# Tuning a minibinder against a CheY-like protein from Bradyrhizobium

The target is a putative two-component response regulator receiver, a CheY-like protein from Bradyrhizobium. The binding site is a largely helical surface that mixes hydrophobic and charged side chains.

Target sequence: MAGPMRANDRARILIVEDDPLIGFDLAVELEHAGFAVVGVAPSVAKALTLFEQHGCDLAILDVNLGRETSAPIASMLAAAHVPFIGVTGYLVDQCPPEFSAVPLLSKPFQTTRLVAELRRQLSTQS

Starting minibinder, 88 residues: SQEYYARRLDELEALVREIQRILDEKVKANGLTDEKEEMQRKAAAFEFRTKELKKDAAAGRVDRRLILMVKFATPFIAELYEDALAVN

Predicted complex (target, then binder):
Amino acid sequence: MAGPMRANDRARILIVEDDPLIGFDLAVELEHAGFAVVGVAPSVAKALTLFEQHGCDLAILDVNLGRETSAPIASMLAAAHVPFIGVTGYLVDQCPPEFSAVPLLSKPFQTTRLVAELRRQLSTQS
Amino acid sequence: SQEYYARRLDELEALVREIQRILDEKVKANGLTDEKEEMQRKAAAFEFRTKELKKDAAAGRVDRRLILMVKFATPFIAELYEDALAVN
Repeated sequence: MAGPMRANDRARILIVEDDPLIGFDLAVELEHAGFAVVGVAPSVAKALTLFEQHGCDLAILDVNLGRETSAPIASMLAAAHVPFIGVTGYLVDQCPPEFSAVPLLSKPFQTTRLVAELRRQLSTQS
Repeated sequence: SQEYYARRLDELEALVREIQRILDEKVKANGLTDEKEEMQRKAAAFEFRTKELKKDAAAGRVDRRLILMVKFATPFIAELYEDALAVN
């Protein structure tokens, strides 16, 4: 079945971040960097819905989403063997254990460092 | 089209203002809580962003950034509206 070119040539990224200024600016920057952002989810519930409907190749999870943490999403992604990167304002030793084995970027972070980490994570998949 | 995005931004701005109105009424009636304060902060961020994008659209700058912002903001603002209606 030969169809029109789809965005599957670009890695598909789910962003979980409840601050719209951070999340949408990041989404635009990642699109400019050649990634396909499937969505920006402000909550665990929305993130689960977006993942179920669209999937992703990698996710960026803000550890703290205001009234909740993103730990449930981290657990689900780990179980699905989908890599993810954490972003946090916490000290590293204060993050939930679901983030202990993944890259963590402290806020504020440079977008170039995040893009480099995304590319590193994607290049180690087979 | 440029006209489509200008209309979409007017609609989003109107929705953000309605969210702010609803939250103001509920704060008056039931007091400020951490949840309502966070919703107000999100609404203020969207107010700032939609105003910025409307200036761009009015100047004819309907570029990829504006298109992506409308795409990503629309469901987020819709969810915030539902949350504002539901909060006590």

The binder's second and third helices face a nonpolar patch formed by target P20, L21, F24 and V28. Nearby are the target's acidic D18, D25 and E31 and its basic K46 and R67.

Every structure and binding effect described here is computed, not measured. Each mutant is made from the best design so far, called the baseline, and compared with it.

## Mutant 1: F to M at position 76

Binder F76, in helix 3, rests against target P20, F24 and P42. With methionine there, predicted binding is about the same, and the baseline stays.

The methionine keeps target F24 and reaches V40, while losing both prolines. A long, flexible hydrophobic chain seems able to stand in for the ring.

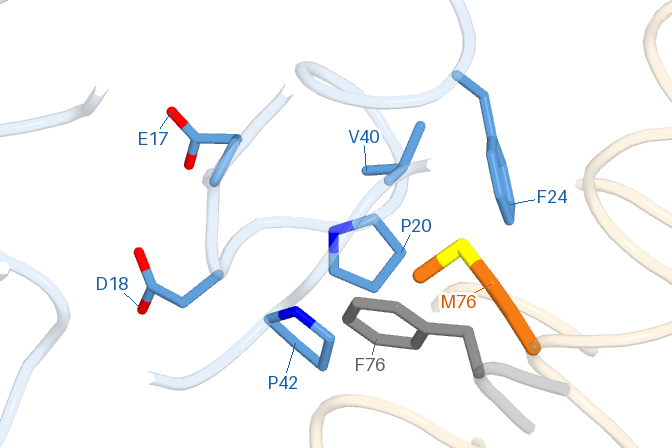
F to M at position 76, with the old side chain in gray, the new one in orange and target residues, including P20, F24, V40 and P42, in blue. Only one of the repeated predictions is pictured each time, with dashes for its possible hydrogen bonds; the text goes by what most predictions agree on, which may be fewer bonds.

## Mutant 2: Q to M at position 40

Binder Q40 sits in helix 2 and has no consistent contact with the target. The substitution leaves predicted binding essentially unchanged and is not kept.

Methionine finds no lasting partner either, which probably explains the indifference.

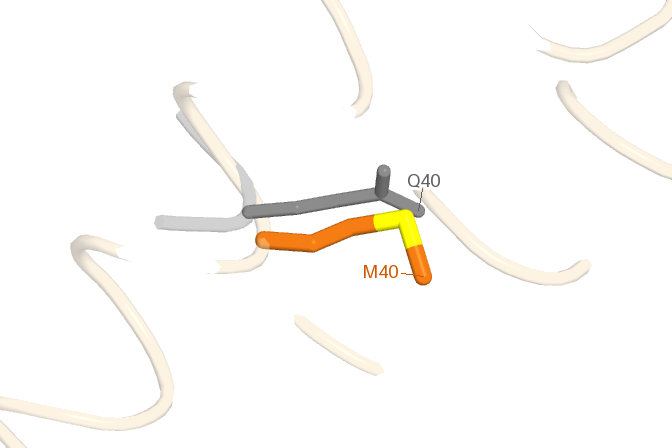
Q to M at position 40, with no target residue close enough to show.

## Mutant 3: F to S at position 72

In helix 3, binder F72 nestles against target F24, A27 and V37. The serine mutant is predicted to bind more weakly, so phenylalanine stays.

The binder can no longer be placed reliably on the target. A small polar group presumably cannot cover the hydrophobic surface that the ring buries.

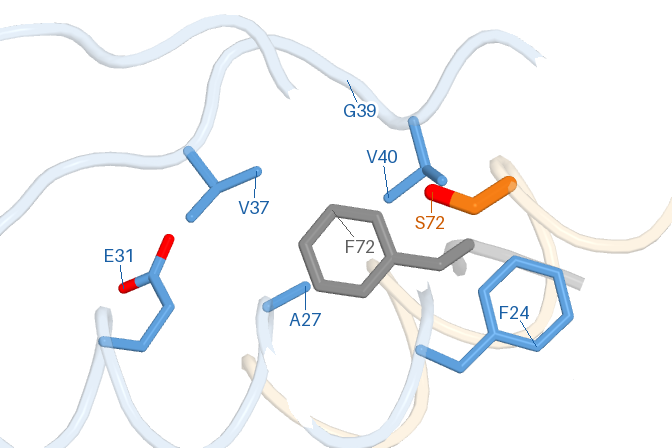
F to S at position 72, near target F24, A27, E31 and V37.

## Mutant 4: F to A at position 72

The same ring, touching target F24, A27 and V37, now becomes alanine. Predicted binding is again weaker, and the baseline holds.

This mutant also lacks a trustworthy bound structure. Since alanine is nonpolar, the problem shared with serine is probably lost bulk.

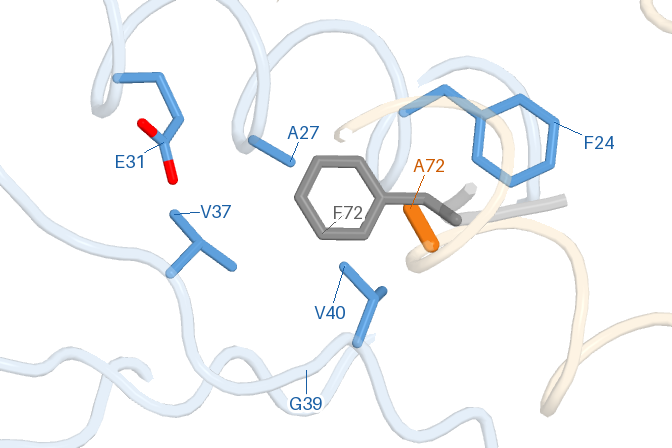
F to A at position 72, near target F24, A27, E31 and V37.

## Mutant 5: R to S at position 49

Binder R49, in helix 2, forms a salt bridge with target D25. Serine weakens predicted binding and is set aside.

The binder's placement becomes too uncertain to read new contacts. Serine has neither arginine's charge nor its reach, so losing the bridge is a likely cause.

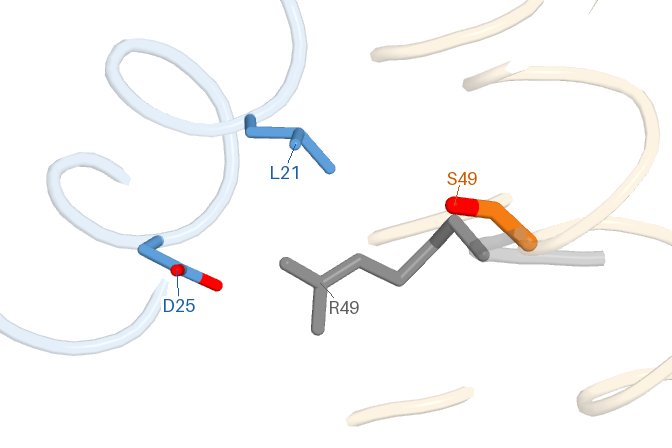
R to S at position 49, beside target L21 and D25.

## Mutant 6: E to D at position 79

Binder E79, in helix 3, only grazes target P42 and K46. With aspartate, the design is predicted to bind more tightly and becomes the baseline.

D79 lies against target K46 and forms a salt bridge with it. The shorter chain may hold the same charge in a better spot. Binder M69 also gains contact with target D25, and binder A73 with target F24.

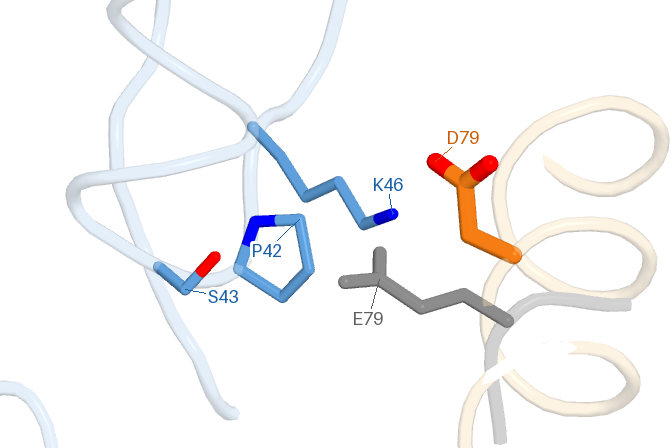
E to D at position 79, near target P42, S43 and K46.

## Mutant 7: K to Y at position 42

Binder K42, in helix 2, leans on target D18. Predicted binding is much stronger with tyrosine, which is carried forward.

The ring settles against target P20 and P42. Meanwhile, salt bridges from binder R41 to target D19 and from binder D79 to target K46 drop out. Aromatic rings pair well with prolines, but the gain could also come from removing a poorly suited lysine.

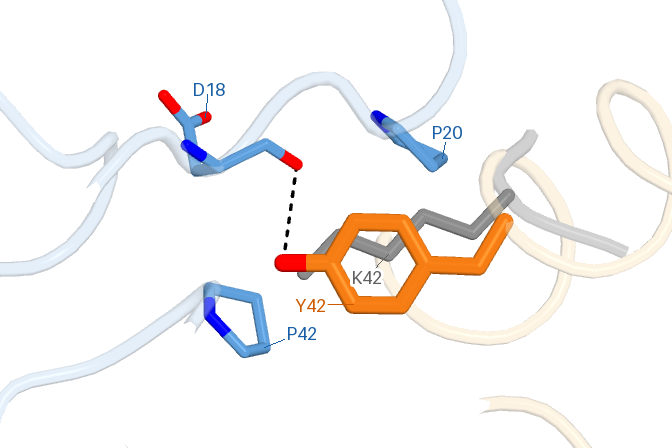
K to Y at position 42, near target D18, P20 and P42.

## Mutant 8: R to K at position 64, F to Y at position 76

Both positions lie in helix 3. Binder R64 forms a salt bridge with target E31, touches H32 and sits near the like-charged R10. Binder F76 contacts target F24 and P42. The double mutant is predicted to bind more weakly, and neither substitution is kept.

K64 retains only target H32, while Y76 preserves the ring's contacts. The missing salt bridge is a plausible cause, though this pair alone cannot separate the two effects.

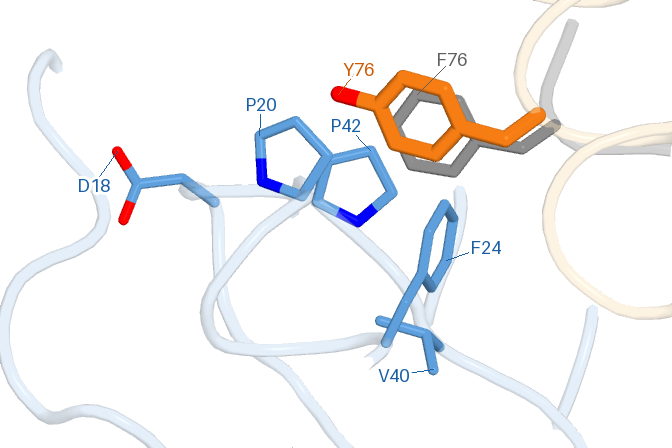
F to Y at position 76, near target P20, F24, V40 and P42.

## Mutant 9: F to L at position 46

Binder F46, in helix 2, presses on target P20 and F24. Leucine strengthens predicted binding and joins the baseline.

It touches the same two residues, and binder Y42 gains contact with target D18. The contacts say little about why, but a more compact hydrophobic side chain may let the surfaces fit more comfortably.

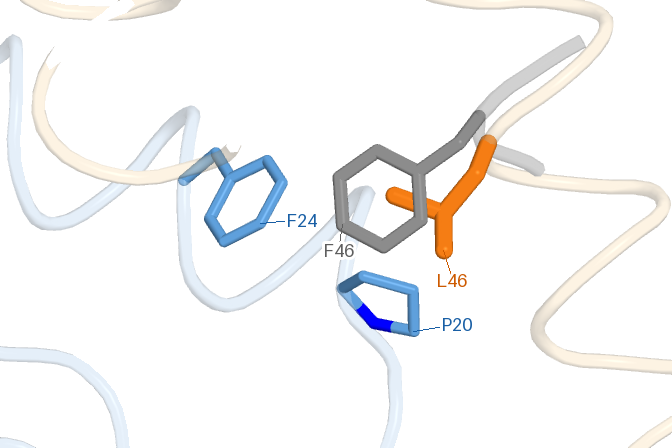
F to L at position 46, facing target P20 and F24.

## Mutant 10: L to E at position 46

The new leucine, against target P20 and F24, is exchanged for glutamate. Predicted binding is far weaker, so leucine remains.

Glutamate scarcely reaches either residue, and binder A73 loses target F24. A charged group is probably costly on a nonpolar patch that offers it no partner.

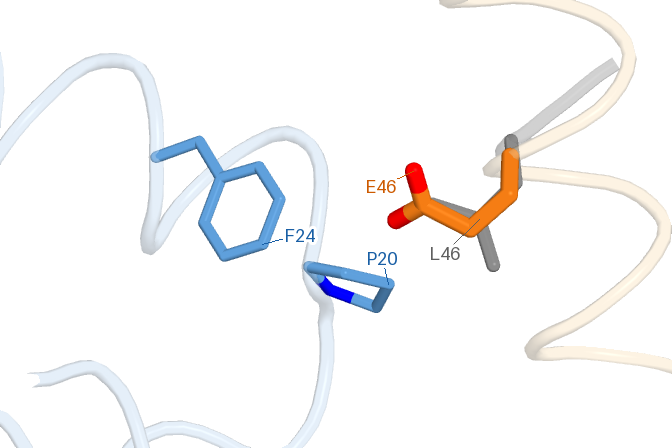
L to E at position 46, facing target P20 and F24.

## Mutant 11: E to D at position 38, A to M at position 73

Binder E38, in helix 2, forms a salt bridge with target R67 but lies near the acidic D18. Binder A73, in helix 3, touches target F24. This mutant is predicted to bind more tightly, and both substitutions enter the baseline.

D38 keeps the bridge and rests on target R67, no longer crowding D18, while M73 still meets target F24. Binder D34 and E37 gain bridges to target R67, and binder R41 hydrogen-bonds to the backbone of target D18. Binder Y42 loses target D18, and binder L46 loses target P20. Reduced repulsion, fuller hydrophobic packing or both could explain the gain.

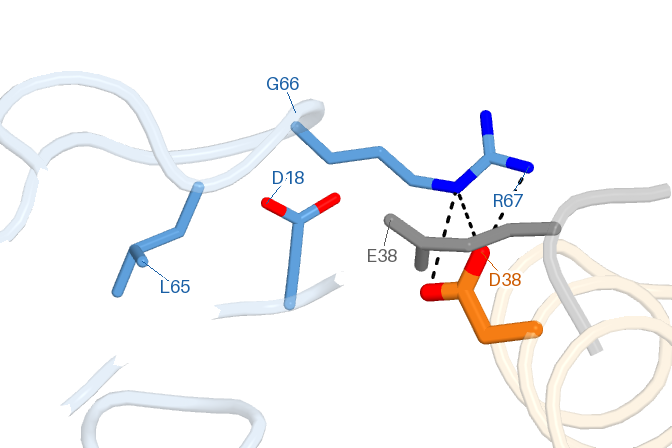
E to D at position 38, near target D18, L65, G66 and R67.

## Mutant 12: L to W at position 46

Binder L46 now contacts just target F24. With tryptophan, the design is predicted to bind much more weakly and is dropped.

W46 still touches target F24, but binder F76 loses target P20. Binder D79 also loses its bridge to target K46, which has returned in the baseline. The bulky ring may push neighboring parts of the interface apart.

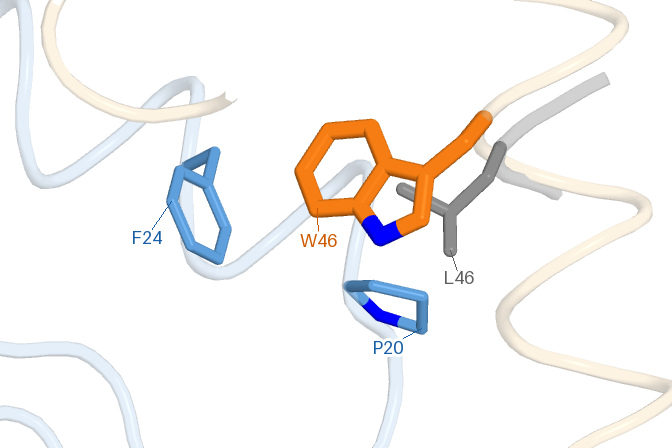
L to W at position 46, facing target P20 and F24.

## Mutant 13: Y to E at position 42

Binder Y42 lies across target P20 and P42. Glutamate makes little difference to predicted binding, and tyrosine stays.

E42 keeps only target P42. Binder R41 loses its bonds to target D18 and sits near the like-charged target R67. These contacts do not explain the tolerance, which suggests that the earlier gain here may owe more to removing lysine than to adding a ring.

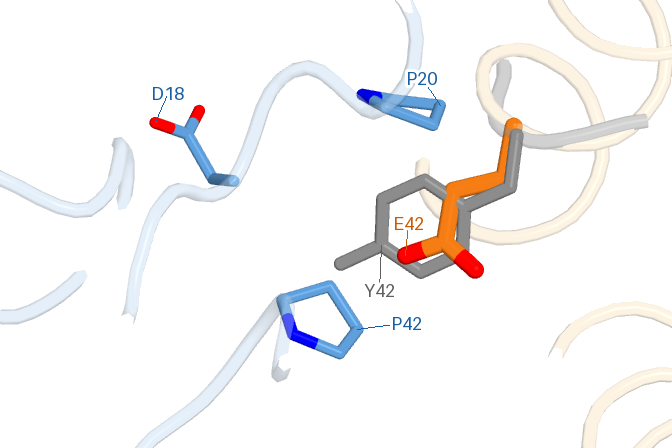
Y to E at position 42, near target D18, P20 and P42.

## Mutant 14: L to F at position 46, D to Y at position 79

Binder L46 touches target F24, and binder D79 pairs with target K46. Together the substitutions make predicted binding far weaker, and the baseline stands.

F46 contacts target P20 and F24, while Y79 trades the salt bridge for a hydrogen bond to target Q53. Both may contribute, since each removes a residue favored earlier.

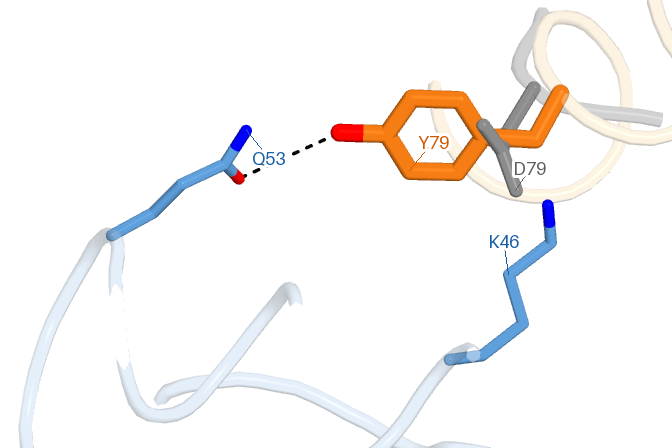
D to Y at position 79, near target K46 and Q53.

## Mutant 15: A to Y at position 45, R to Y at position 64

Binder A45, in helix 2, sits against target P20 and L21. Binder R64 touches target H32 and lies near R10. Predicted binding is weaker with the two tyrosines, so neither is adopted.

Y45 adds contact with target F24, while Y64 only brushes target E31, which gains a bridge from binder K71. Binder L46 loses target F24, and binder F48 and R49 lose target L21. The ring at 45 may displace its neighbors, though its effect is not isolated.

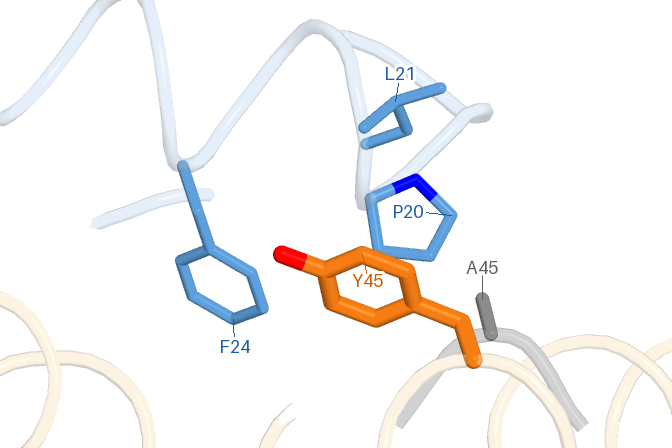
A to Y at position 45, near target P20, L21 and F24.

## Mutant 16: L to W at position 46, L to S at position 68

Binder L46 meets target F24, and binder L68, in helix 3, covers target V28 and E31. The mutant is predicted to bind far more weakly, and both leucines stay.

W46 keeps target F24, while S68 switches to target H32, forming a hydrogen bond. Binder R41 also loses its bridge to target D18. Tryptophan alone already causes a large drop, so the serine's share is unclear.

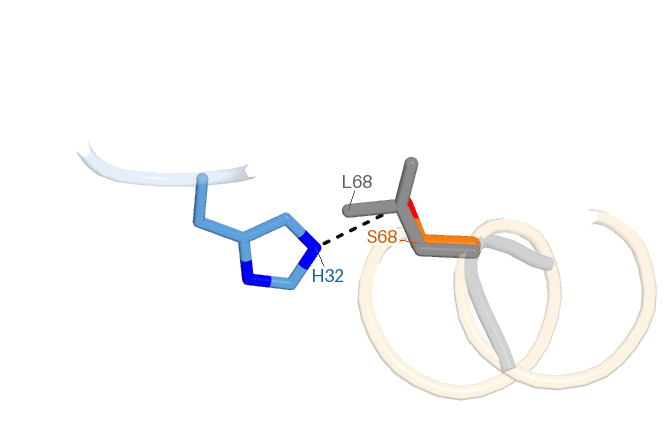
L to S at position 68, beside target H32, with the old binder overlaid on the new pose.

## Mutant 17: F to Y at position 76

Binder F76, resting on target P20, F24 and P42, now becomes tyrosine on its own. Predicted binding holds about level, and the baseline is unchanged.

Y76 keeps the same partners, so the hydroxyl appears tolerated. This points toward position 64 as the cause in mutant 8, although the baseline there is different.

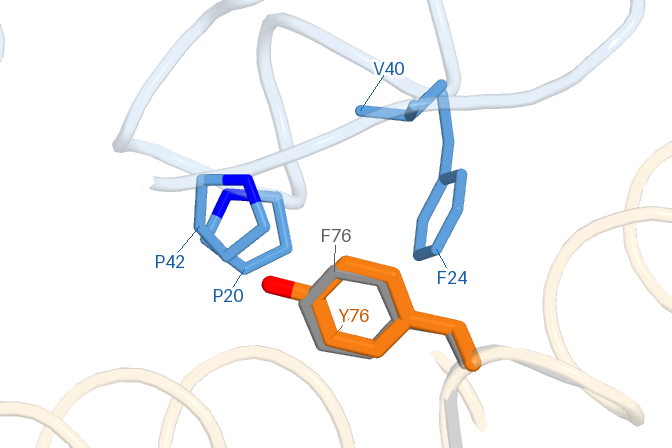
F to Y at position 76, near target P20, F24, V40 and P42.

## Mutant 18: F to I at position 76

Isoleucine replaces the same ring over target P20, F24 and P42. The result is weaker predicted binding, so phenylalanine is retained.

I76 touches target F24 and V40 but neither proline. The binder also loses bridges from E37 to target R67 and from D79 to target K46, plus its backbone hydrogen bond to target D18. Methionine makes similar local contacts without penalty in the starting design, so isoleucine's shorter, branched shape may be the difficulty.

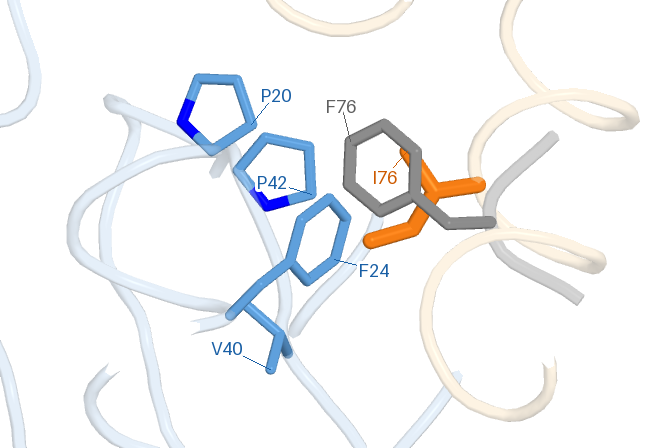
F to I at position 76, near target P20, F24, V40 and P42.

## What this target wants from a binder

The best design is mutant 11, which is predicted to bind much more tightly than the start. It carries E to D at position 38, K to Y at 42, F to L at 46, A to M at 73 and E to D at 79.

Final sequence: SQEYYARRLDELEALVREIQRILDEKVKANGLTDEKEDMQRYAAALEFRTKELKKDAAAGRVDRRLILMVKFMTPFIADLYEDALAVN

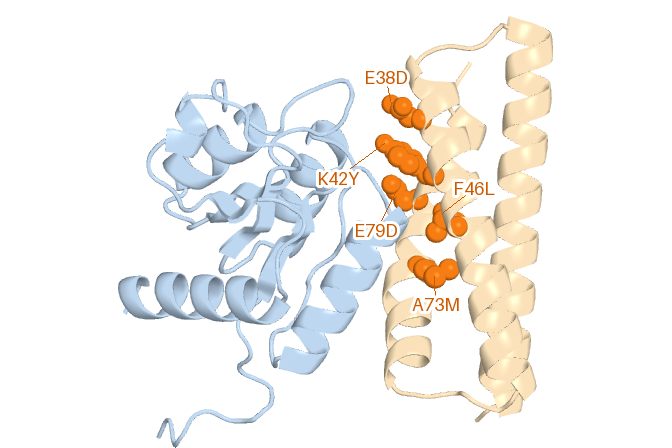
The final complex, with the target in pale blue, the binder in pale orange and side chains that differ from the start as orange spheres.

The predictions favor a closely fitted hydrophobic center around target F24, built from binder L46, M69, F72, M73 and F76. Position 72 appears to need bulk, while 46 does best with medium-sized leucine. Position 76 accepts phenylalanine, tyrosine or, in the starting design, methionine. Nearby, position 42 favors tyrosine over lysine and also tolerates glutamate.

Around that center, the favored design matches the target's charges. Binder R49 and R65 meet target D25, binder R41 meets target D18, binder D34, E37 and D38 gather at target R67, and binder D79 and D83 pair with target K46.

On the binder, the predictions argue against serine or alanine at 72, serine at 49, glutamate or tryptophan at 46, and isoleucine at 76. Keeping A45, R64 and L68 is the cautious choice, since their replacements are seen only in double mutants with weaker predicted binding.